The target is the bacterial ribonuclease VapC: MNDPPLACVVDANVALKLFFEQSGSDQTDALFAHLEANTRSRFYVPDFFYAECASALANYARLTDYTPKQARQDMAELLALALHVRSTADLAAEALDIALASGISGYDAFYVALSHRVNAPFVTADEKLVRALSGKPYRVQSLSAFDIPPLS

The starting design is a 69-residue minibinder: DEAELARLREEMRRGMVINIERAARTGEISPSQKRAFLSLLAARSADEFRERYAELSPEDREALRELAQ

Predicted complex (target, then binder):
Amino acid sequence: MNDPPLACVVDANVALKLFFEQSGSDQTDALFAHLEANTRSRFYVPDFFYAECASALANYARLTDYTPKQARQDMAELLALALHVRSTADLAAEALDIALASGISGYDAFYVALSHRVNAPFVTADEKLVRALSGKPYRVQSLSAFDIPPLS
Amino acid sequence: DEAELARLREEMRRGMVINIERAARTGEISPSQKRAFLSLLAARSADEFRERYAELSPEDREALRELAQ
């Protein structure tokens, strides 16, 4: 059983699917299983990732039958993930350059900058972003097309 | 049609709030569009979702579909 480590930068819109999708055939479940299966796997996020997740969970609790209690439990699970967090201050100059060169938003550019910094693909559920960066020298892939090796 | 609306509603419940919030912050969508799209998430039934979706302009429906993918 030799599962090679998996490295990626994870979009908040990917991570959030852990809490709102039940199927074991979901790409999100398969992706995050690598984090538990091999402690050498490295999933990276910029620090504002948590601000985005918290805001989203609060909106779901306000707008749907998702409860504040469930939101606190899901945030606790998110915080327990062994994610490698990087400071947006450390990424800011590179993110600005990427946004200027590619035309994507500064917020998206932090994930792309982090992907370059750690030499790992940025995995996102935003298909429009993937199309906008197609043909450019960035490692951005949609969750749906990301090749997730099976675990033994 | 009903299958497409059901798929869209499901995508919205699978984390699309992140995409809506980002689009509003960058100005890709207006504050009124943000409120309208979030009101779709609050729909408690497929019928209520359809009614709210039907109130969107054709342009707003297209913007929403692009965010949902």
């Amino acid at each position: 059983m030799n599962d090679p480590p998996l490295a990626c930068v994870v979009d908040a819109n990917v991570a959030l699917k852990l809490f709102f999708e039940q199927s074991g055939s979901d790409q999100t479940d398969a992706l995050f299983a690598h984090l538990e299966a091999n402690t050498r796997s490295r999933f990276y996020v910029p620090d504002f990732f948590y601000a985005e997740c918290a805001s989203a969970l609060a909106n779901y609790a306000r707008l749907t039958d998702y409860t504040p209690k469930q939101a606190r439990q899901d945030m606790a699970e998110l915080l327990a993930l062994a994610l490698h967090v990087r400071s947006t201050a450390d990424l800011a100059a590179e993110a600005l350059d990427i946004a200027l060169a590619s035309g994507i938003s500064g917020y998206d550019a932090f994930y792309v900058a982090l992907s370059h910094r750690v030499n790992a693909p940025f995995v996102t559920a935003d298909e429009k972003l993937v199309r906008a960066l197609s043909g450019k020298p960035y490692r951005v892939q949609s969750l749906s097309a990301f090749d997730i090796p099976p675990l033994s | 049609d009903e299958a497409e609306l059901a798929r869209l509603r499901e995508e919205m419940r699978r984390g699309m709030v992140i995409n809506i919030e980002r689009a509003a912050r960058t100005g890709e969508i207006s504050p009124s569009q943000k409120r309208a799209f979030l009101s779709l998430l609050a729909a408690r039934s497929a019928d209520e979702f359809r009614e709210r979706y039907a109130e969107l302009s054709p342009e707003d429906r297209e913007a929403l579909r692009e965010l949902a993918q």

The site on VapC combines nonpolar side chains (Ala12, Leu16, Ala56, Leu63), two tyrosines (Tyr60, Tyr107), polar groups (Asn13, Ser55, Asn59, Ser105) and acids (Asp11, Glu52, Asp108). The binder meets it mainly through helix 2. All structures and outcomes here are computed, with binding inferred from how modelled complexes score and never measured. Each step makes one or more swaps in the baseline, the best design so far.

Problem 1. What does I18F, in binder helix 2, do?

Solution. It scores far below the baseline. Ile18 rests against the target's Ala12, Asn13, Leu16, Glu52 and Ala56, whereas the phenylalanine variant cannot be placed reliably. A rigid ring may be too bulky for this spot.

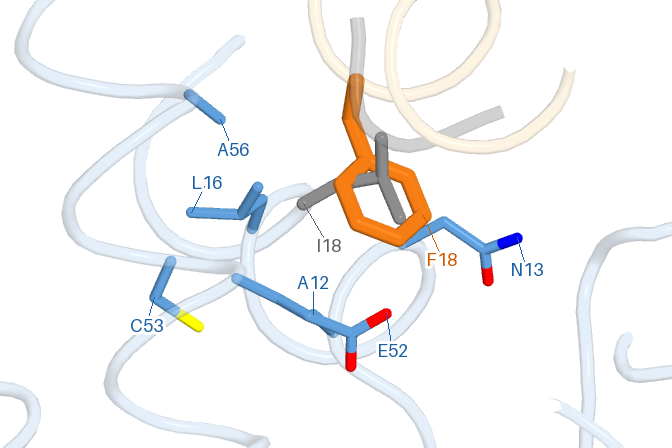
I18F near target Ala12, Asn13 and Leu16, with the old side chain gray, the new one orange and target residues blue. Each close-up shows one of several predicted models, with close polar atoms joined by dashes; some don't hold up in repeat predictions, and the text doesn't count them.

Problem 2. How does I18L compare?

Solution. Predicted affinity falls. Leucine matches isoleucine in size but branches farther from the backbone, which might alter the fit against the target's Ala12 and Leu16. The pose is too uncertain to confirm that.

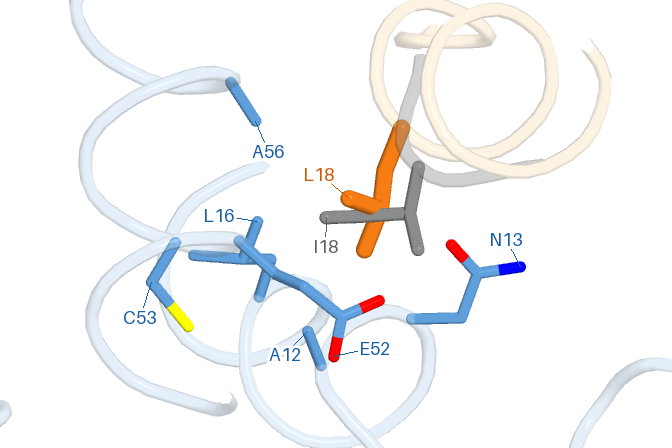
I18L beside target Ala12, Asn13, Leu16 and Ala56.

Problem 3. What follows from L38F, in binder helix 3?

Solution. This design is expected to be a stronger binder. Leu38 only grazes the target's Leu63, while Phe38 lies against both Leu63 and Asn59. The broader ring probably covers more surface, outweighing a lost hydrogen bond from binder Arg22 to target Tyr111. L38F enters the baseline.

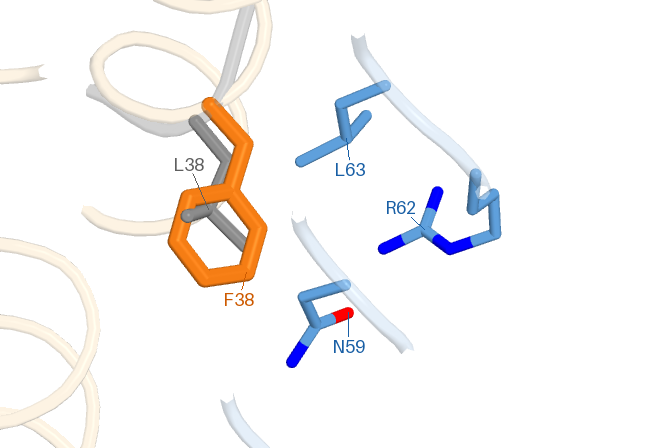
L38F with target Asn59, Arg62 and Leu63.

Problem 4. How does R13E+M16A, in binder helices 1 and 2, fare?

Solution. Predicted affinity falls sharply, and no dependable pose emerges. Arg13 forms a salt bridge with the target's Asp65, which glutamate would tend to repel. Met16 hydrogen-bonds to target Tyr60 through its backbone, something alanine could also do. The two effects cannot be separated.

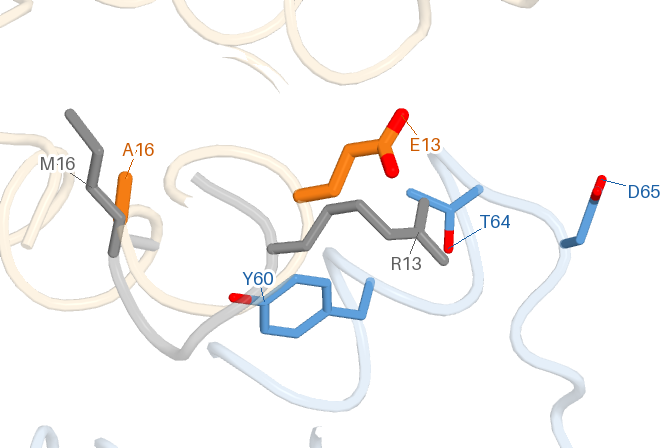
R13E+M16A near target Tyr60, Thr64 and Asp65.

Problem 5. What does I18F do now that the binder has Phe38?

Solution. Again it scores far below the baseline. Ile18's contacts around the target's Ala12, Asn13 and Leu16 give way to an unresolved placement, so Phe38 does not appear to help accommodate this ring.

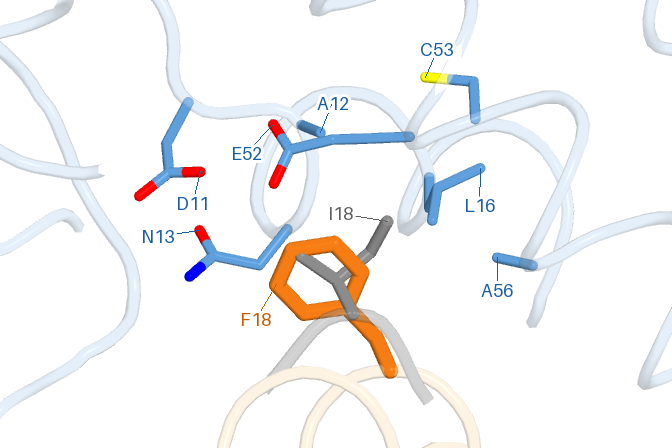
I18F among target Ala12, Asn13, Leu16 and Glu52.

Problem 6. What is the effect of E21W+F38Y, in binder helices 2 and 3?

Solution. The variant is expected to be a much weaker binder, and its docking is unclear. Glu21 hydrogen-bonds to the target's Ser55 and Asn59, a role that bulky tryptophan is ill suited to copy. Tyr38 adds a hydroxyl to the ring that meets target Asn59 and Leu63. Either swap could be responsible.

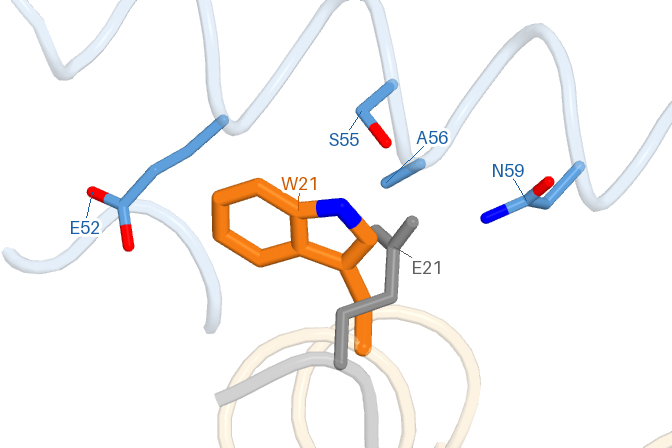
E21W beside target Ser55, Ala56 and Asn59.

Problem 7. Where does F38T leave the design?

Solution. It lands far below the baseline, without a trustworthy pose. Threonine is short and partly polar, so it probably cannot cover the target's Asn59 and Leu63 as Phe38 does.

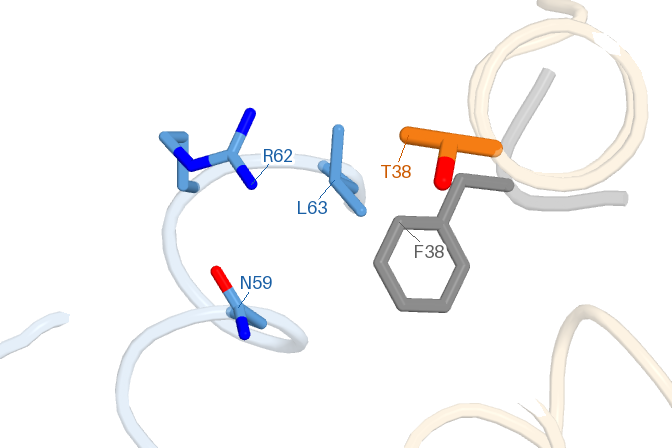
F38T near target Asn59 and Leu63.

Problem 8. What does L41I, in binder helix 3, change?

Solution. Predicted affinity rises. Leu41 touches the target's Tyr60, Leu63 and Thr64, and Ile41 keeps only Leu63, so local contacts do not explain the gain.

The binder may instead be settling differently. Its Arg14 gains a backbone hydrogen bond to target Tyr60 as its Met12 loses one. Binder Glu21 gains contact with target Ser55 and a hydrogen bond to the backbone of Ala56, while binder Ile18 parts from target Glu52 and Ala56. L41I is carried forward.

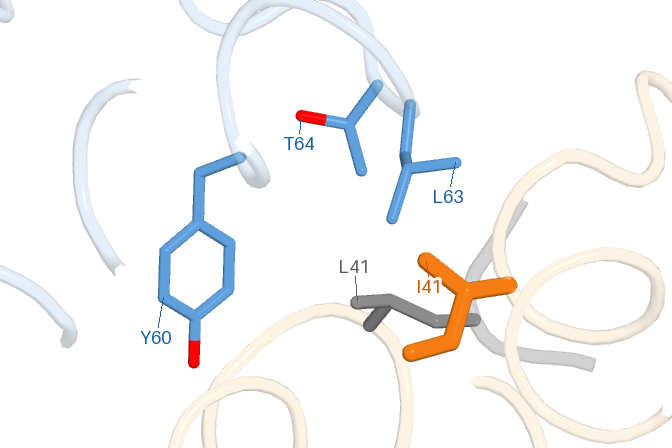
L41I with target Tyr60, Leu63 and Thr64.

Problem 9. How does V17M+R22F, both in binder helix 2, compare?

Solution. The pair scores far below the baseline and leaves the pose in doubt. Compact Val17 nestles against the target's Ala56, Asn59 and Tyr60, where methionine might be too long. Phenylalanine cannot reproduce Arg22's salt bridges to target Asp11 and Glu52. Neither swap can be singled out.

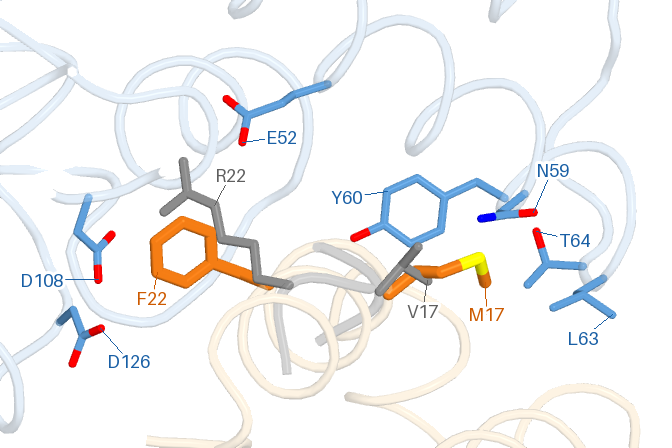
V17M+R22F near target Glu52, Asn59, Tyr60 and Asp108.

Problem 10. What happens with E21I?

Solution. Predicted affinity falls steeply. Binder Glu21 hydrogen-bonds to the target's Ser55, Asn59 and Ala56 backbone, and an isoleucine side chain can make no such bonds. That loss is a likely cause, although the variant yields no reliable complex to inspect.

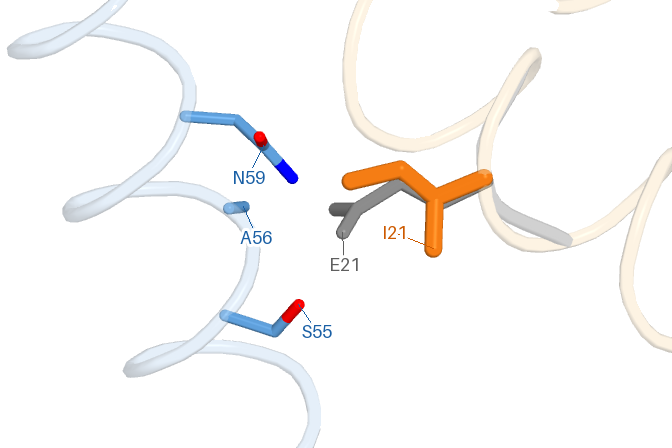
E21I, laid onto the earlier design's pose, with target Ser55, Ala56 and Asn59.

Problem 11. What comes of R25S, in binder helix 2?

Solution. A much weaker binder is expected. Arg25 pairs with the target's Glu52 and lies along Tyr107, while Ser25 loses the salt bridge and only brushes the ring. Binder Arg22 gains a bridge to target Asp108, but this apparently cannot replace the missing charge and reach.

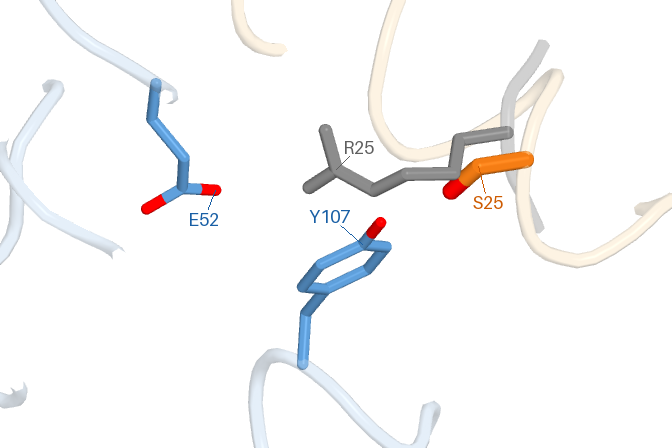
R25S with target Glu52 and Tyr107.

Problem 12. How does I18V fare?

Solution. It scores far below the baseline. Ile18 meets the target's Ala12, Asn13 and Leu16, but valine, one carbon smaller, reaches only Asn13. The nonpolar patch is probably underfilled, and a new hydrogen bond from binder Asn19 to target Asn13 does not make up for it.

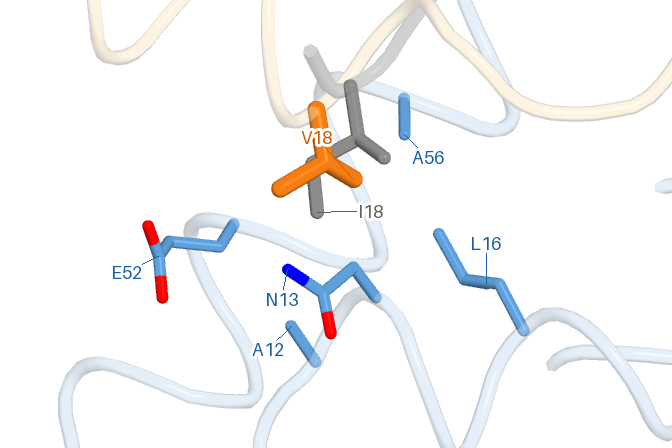
I18V near target Ala12, Asn13 and Leu16.

Problem 13. What does I18L+T26D, both in binder helix 2, do?

Solution. Predicted affinity rises. Leu18 keeps isoleucine's contacts with the target's Ala12, Asn13 and Leu16. Where Thr26 simply touches target Ser105, Asp26 hydrogen-bonds to it, though near the like-charged Asp108. Binder Glu28 loses its salt bridge to target Lys128, and binder Glu21 its bond to target Ala56.

The new hydrogen bond is a plausible benefit. However, T26D is not tested alone, and I18L's lower score in step 2 comes from a different baseline, so the credit belongs to the pair. Both join the baseline.

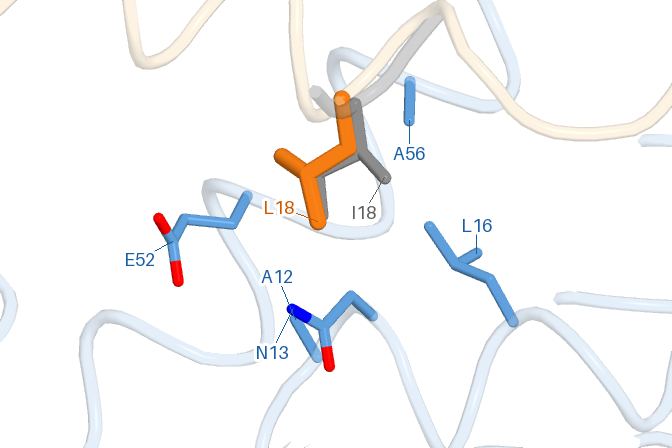
I18L with target Ala12, Asn13 and Leu16.

Problem 14. What is the result of R25Y?

Solution. The variant scores below the baseline. Tyr25 preserves Arg25's contact with the target's Tyr107 but gives up the salt bridge to Glu52. Together with R25S, this suggests that the position benefits from positive charge as well as size.

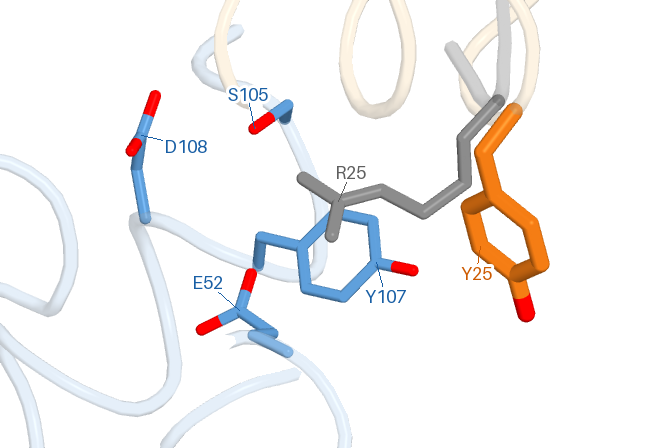
R25Y near target Glu52, Tyr107 and Asp108.

Problem 15. How does L67D, in binder helix 5, affect the design?

Solution. Predicted affinity falls sharply, and the placement becomes unreliable. Leu67 has no consistent contact with the target, so the interface offers no explanation. A charge in place of leucine might disturb the binder's own fold.

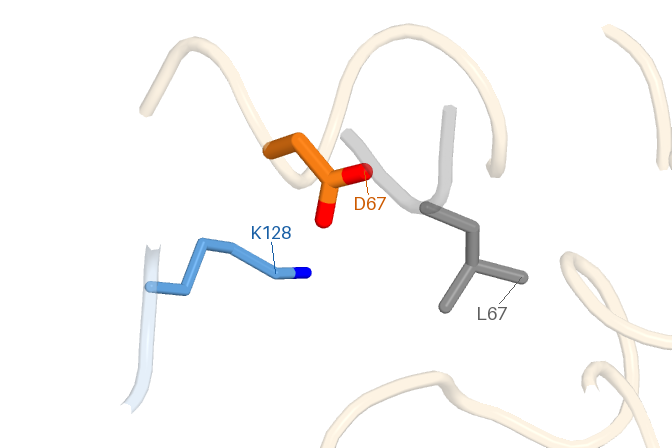
L67D, laid onto the earlier design's pose, with target Lys128.

Problem 16. What does A42V, in binder helix 3, bring?

Solution. The design is expected to be a much weaker binder. Ala42 skims the target's Leu63, and Val42 makes fuller contact. Elsewhere, binder Phe38 leaves target Asn59, and binder Arg14 and Gln69 lose hydrogen bonds to target Gln22 and Arg131, respectively. The added bulk may wedge the binder out of position.

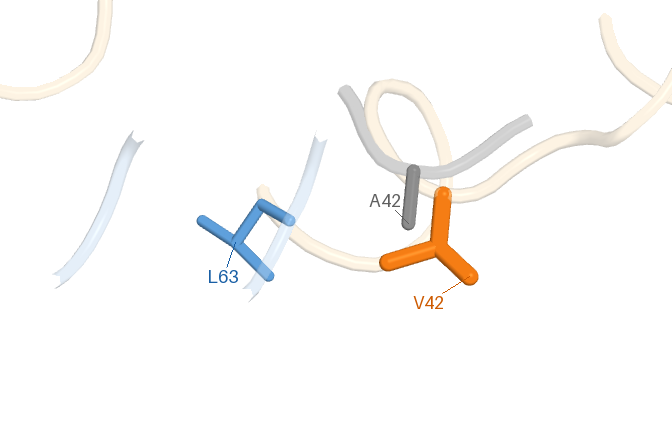
A42V beside target Leu63.

Problem 17. How does L18F+D26T compare?

Solution. It scores far below the baseline. Phe18 keeps Leu18's neighbors and also reaches the target's Glu52 and Ala56, while Thr26 touches target Ser105 without Asp26's hydrogen bond. Binder Glu28 regains its salt bridge, but binder Val17 leaves target Ala56, and the bonds to target Gln22 and Arg131 disappear. Crowding by the ring would fit steps 1 and 5, although both swaps may contribute.

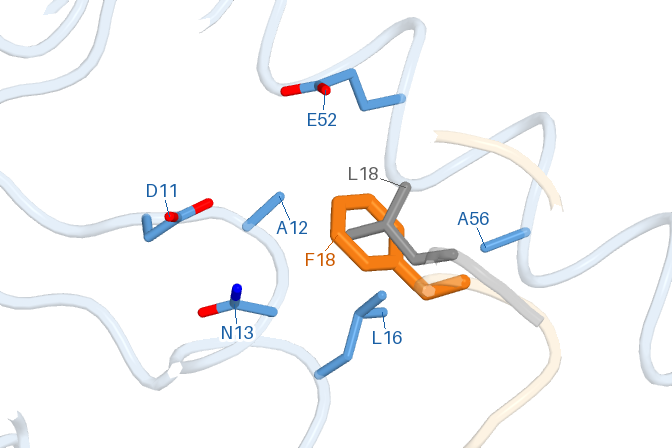
L18F among target Ala12, Leu16, Glu52 and Ala56.

Problem 18. What follows from R22V?

Solution. Predicted affinity falls a long way. Binder Arg22 forms salt bridges with the target's Asp11 and Glu52, whereas Val22 makes only glancing contact with Glu52. A short, neutral side chain presumably leaves these acids without a partner.

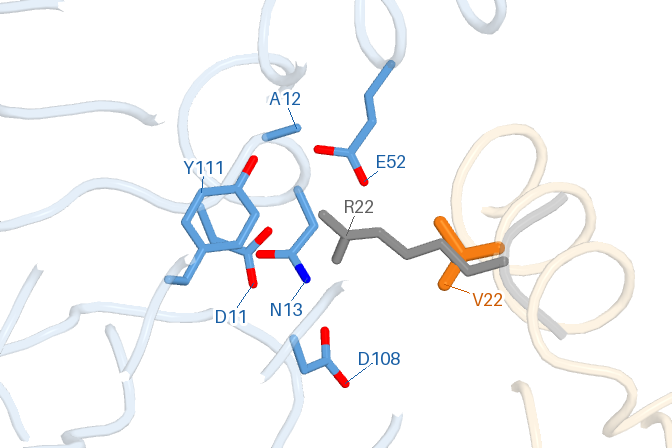
R22V near target Asp11, Glu52 and Asp108.

Problem 19. What does E66D, in binder helix 5, do?

Solution. It scores about level with the baseline, which is retained. Both acids have only marginal contact with the target's Lys128, so shortening the side chain probably changes little.

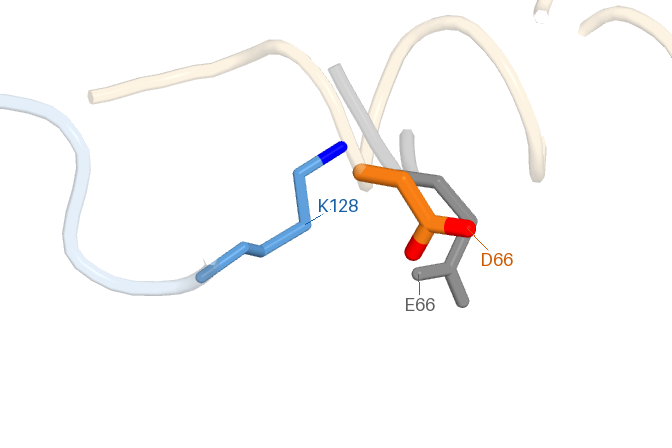
E66D with target Lys128.

The best design carries I18L+T26D+L38F+L41I, scores far above the start and has a confidently predicted interface: DEAELARLREEMRRGMVLNIERAARDGEISPSQKRAFFSLIAARSADEFRERYAELSPEDREALRELAQ

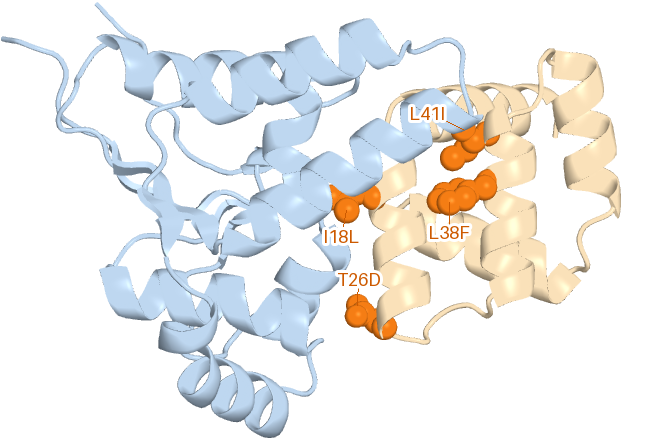
The final complex, with the target pale blue, the binder pale orange and side chains that differ from the start as orange spheres.

The predictions favor a binder whose helix 2 matches the mixed chemistry of VapC. Arg22 and Arg25 supply long, positive side chains for the target's Asp11 and Glu52, with Arg25 also covering Tyr107. Binder Glu21 provides hydrogen bonds to target Ser55 and Asn59. Position 18 suits a medium aliphatic side chain against target Ala12, Asn13 and Leu16, with leucine favored in company with Asp26, which bonds to target Ser105. Binder Val17 and the backbone of Arg14 and Gly15 engage target Tyr60, though their contributions are not isolated.

On helix 3, the models prefer Phe38 and Ile41 against the target's Leu63, with a small alanine at 42. They disfavor phenylalanine or valine at 18, neutral replacements at 21, 22 and 25, threonine at 38, valine at 42 and aspartate at 67. Extra contact at one position is no guarantee of higher predicted affinity, so each swap is best judged by what happens across the whole interface.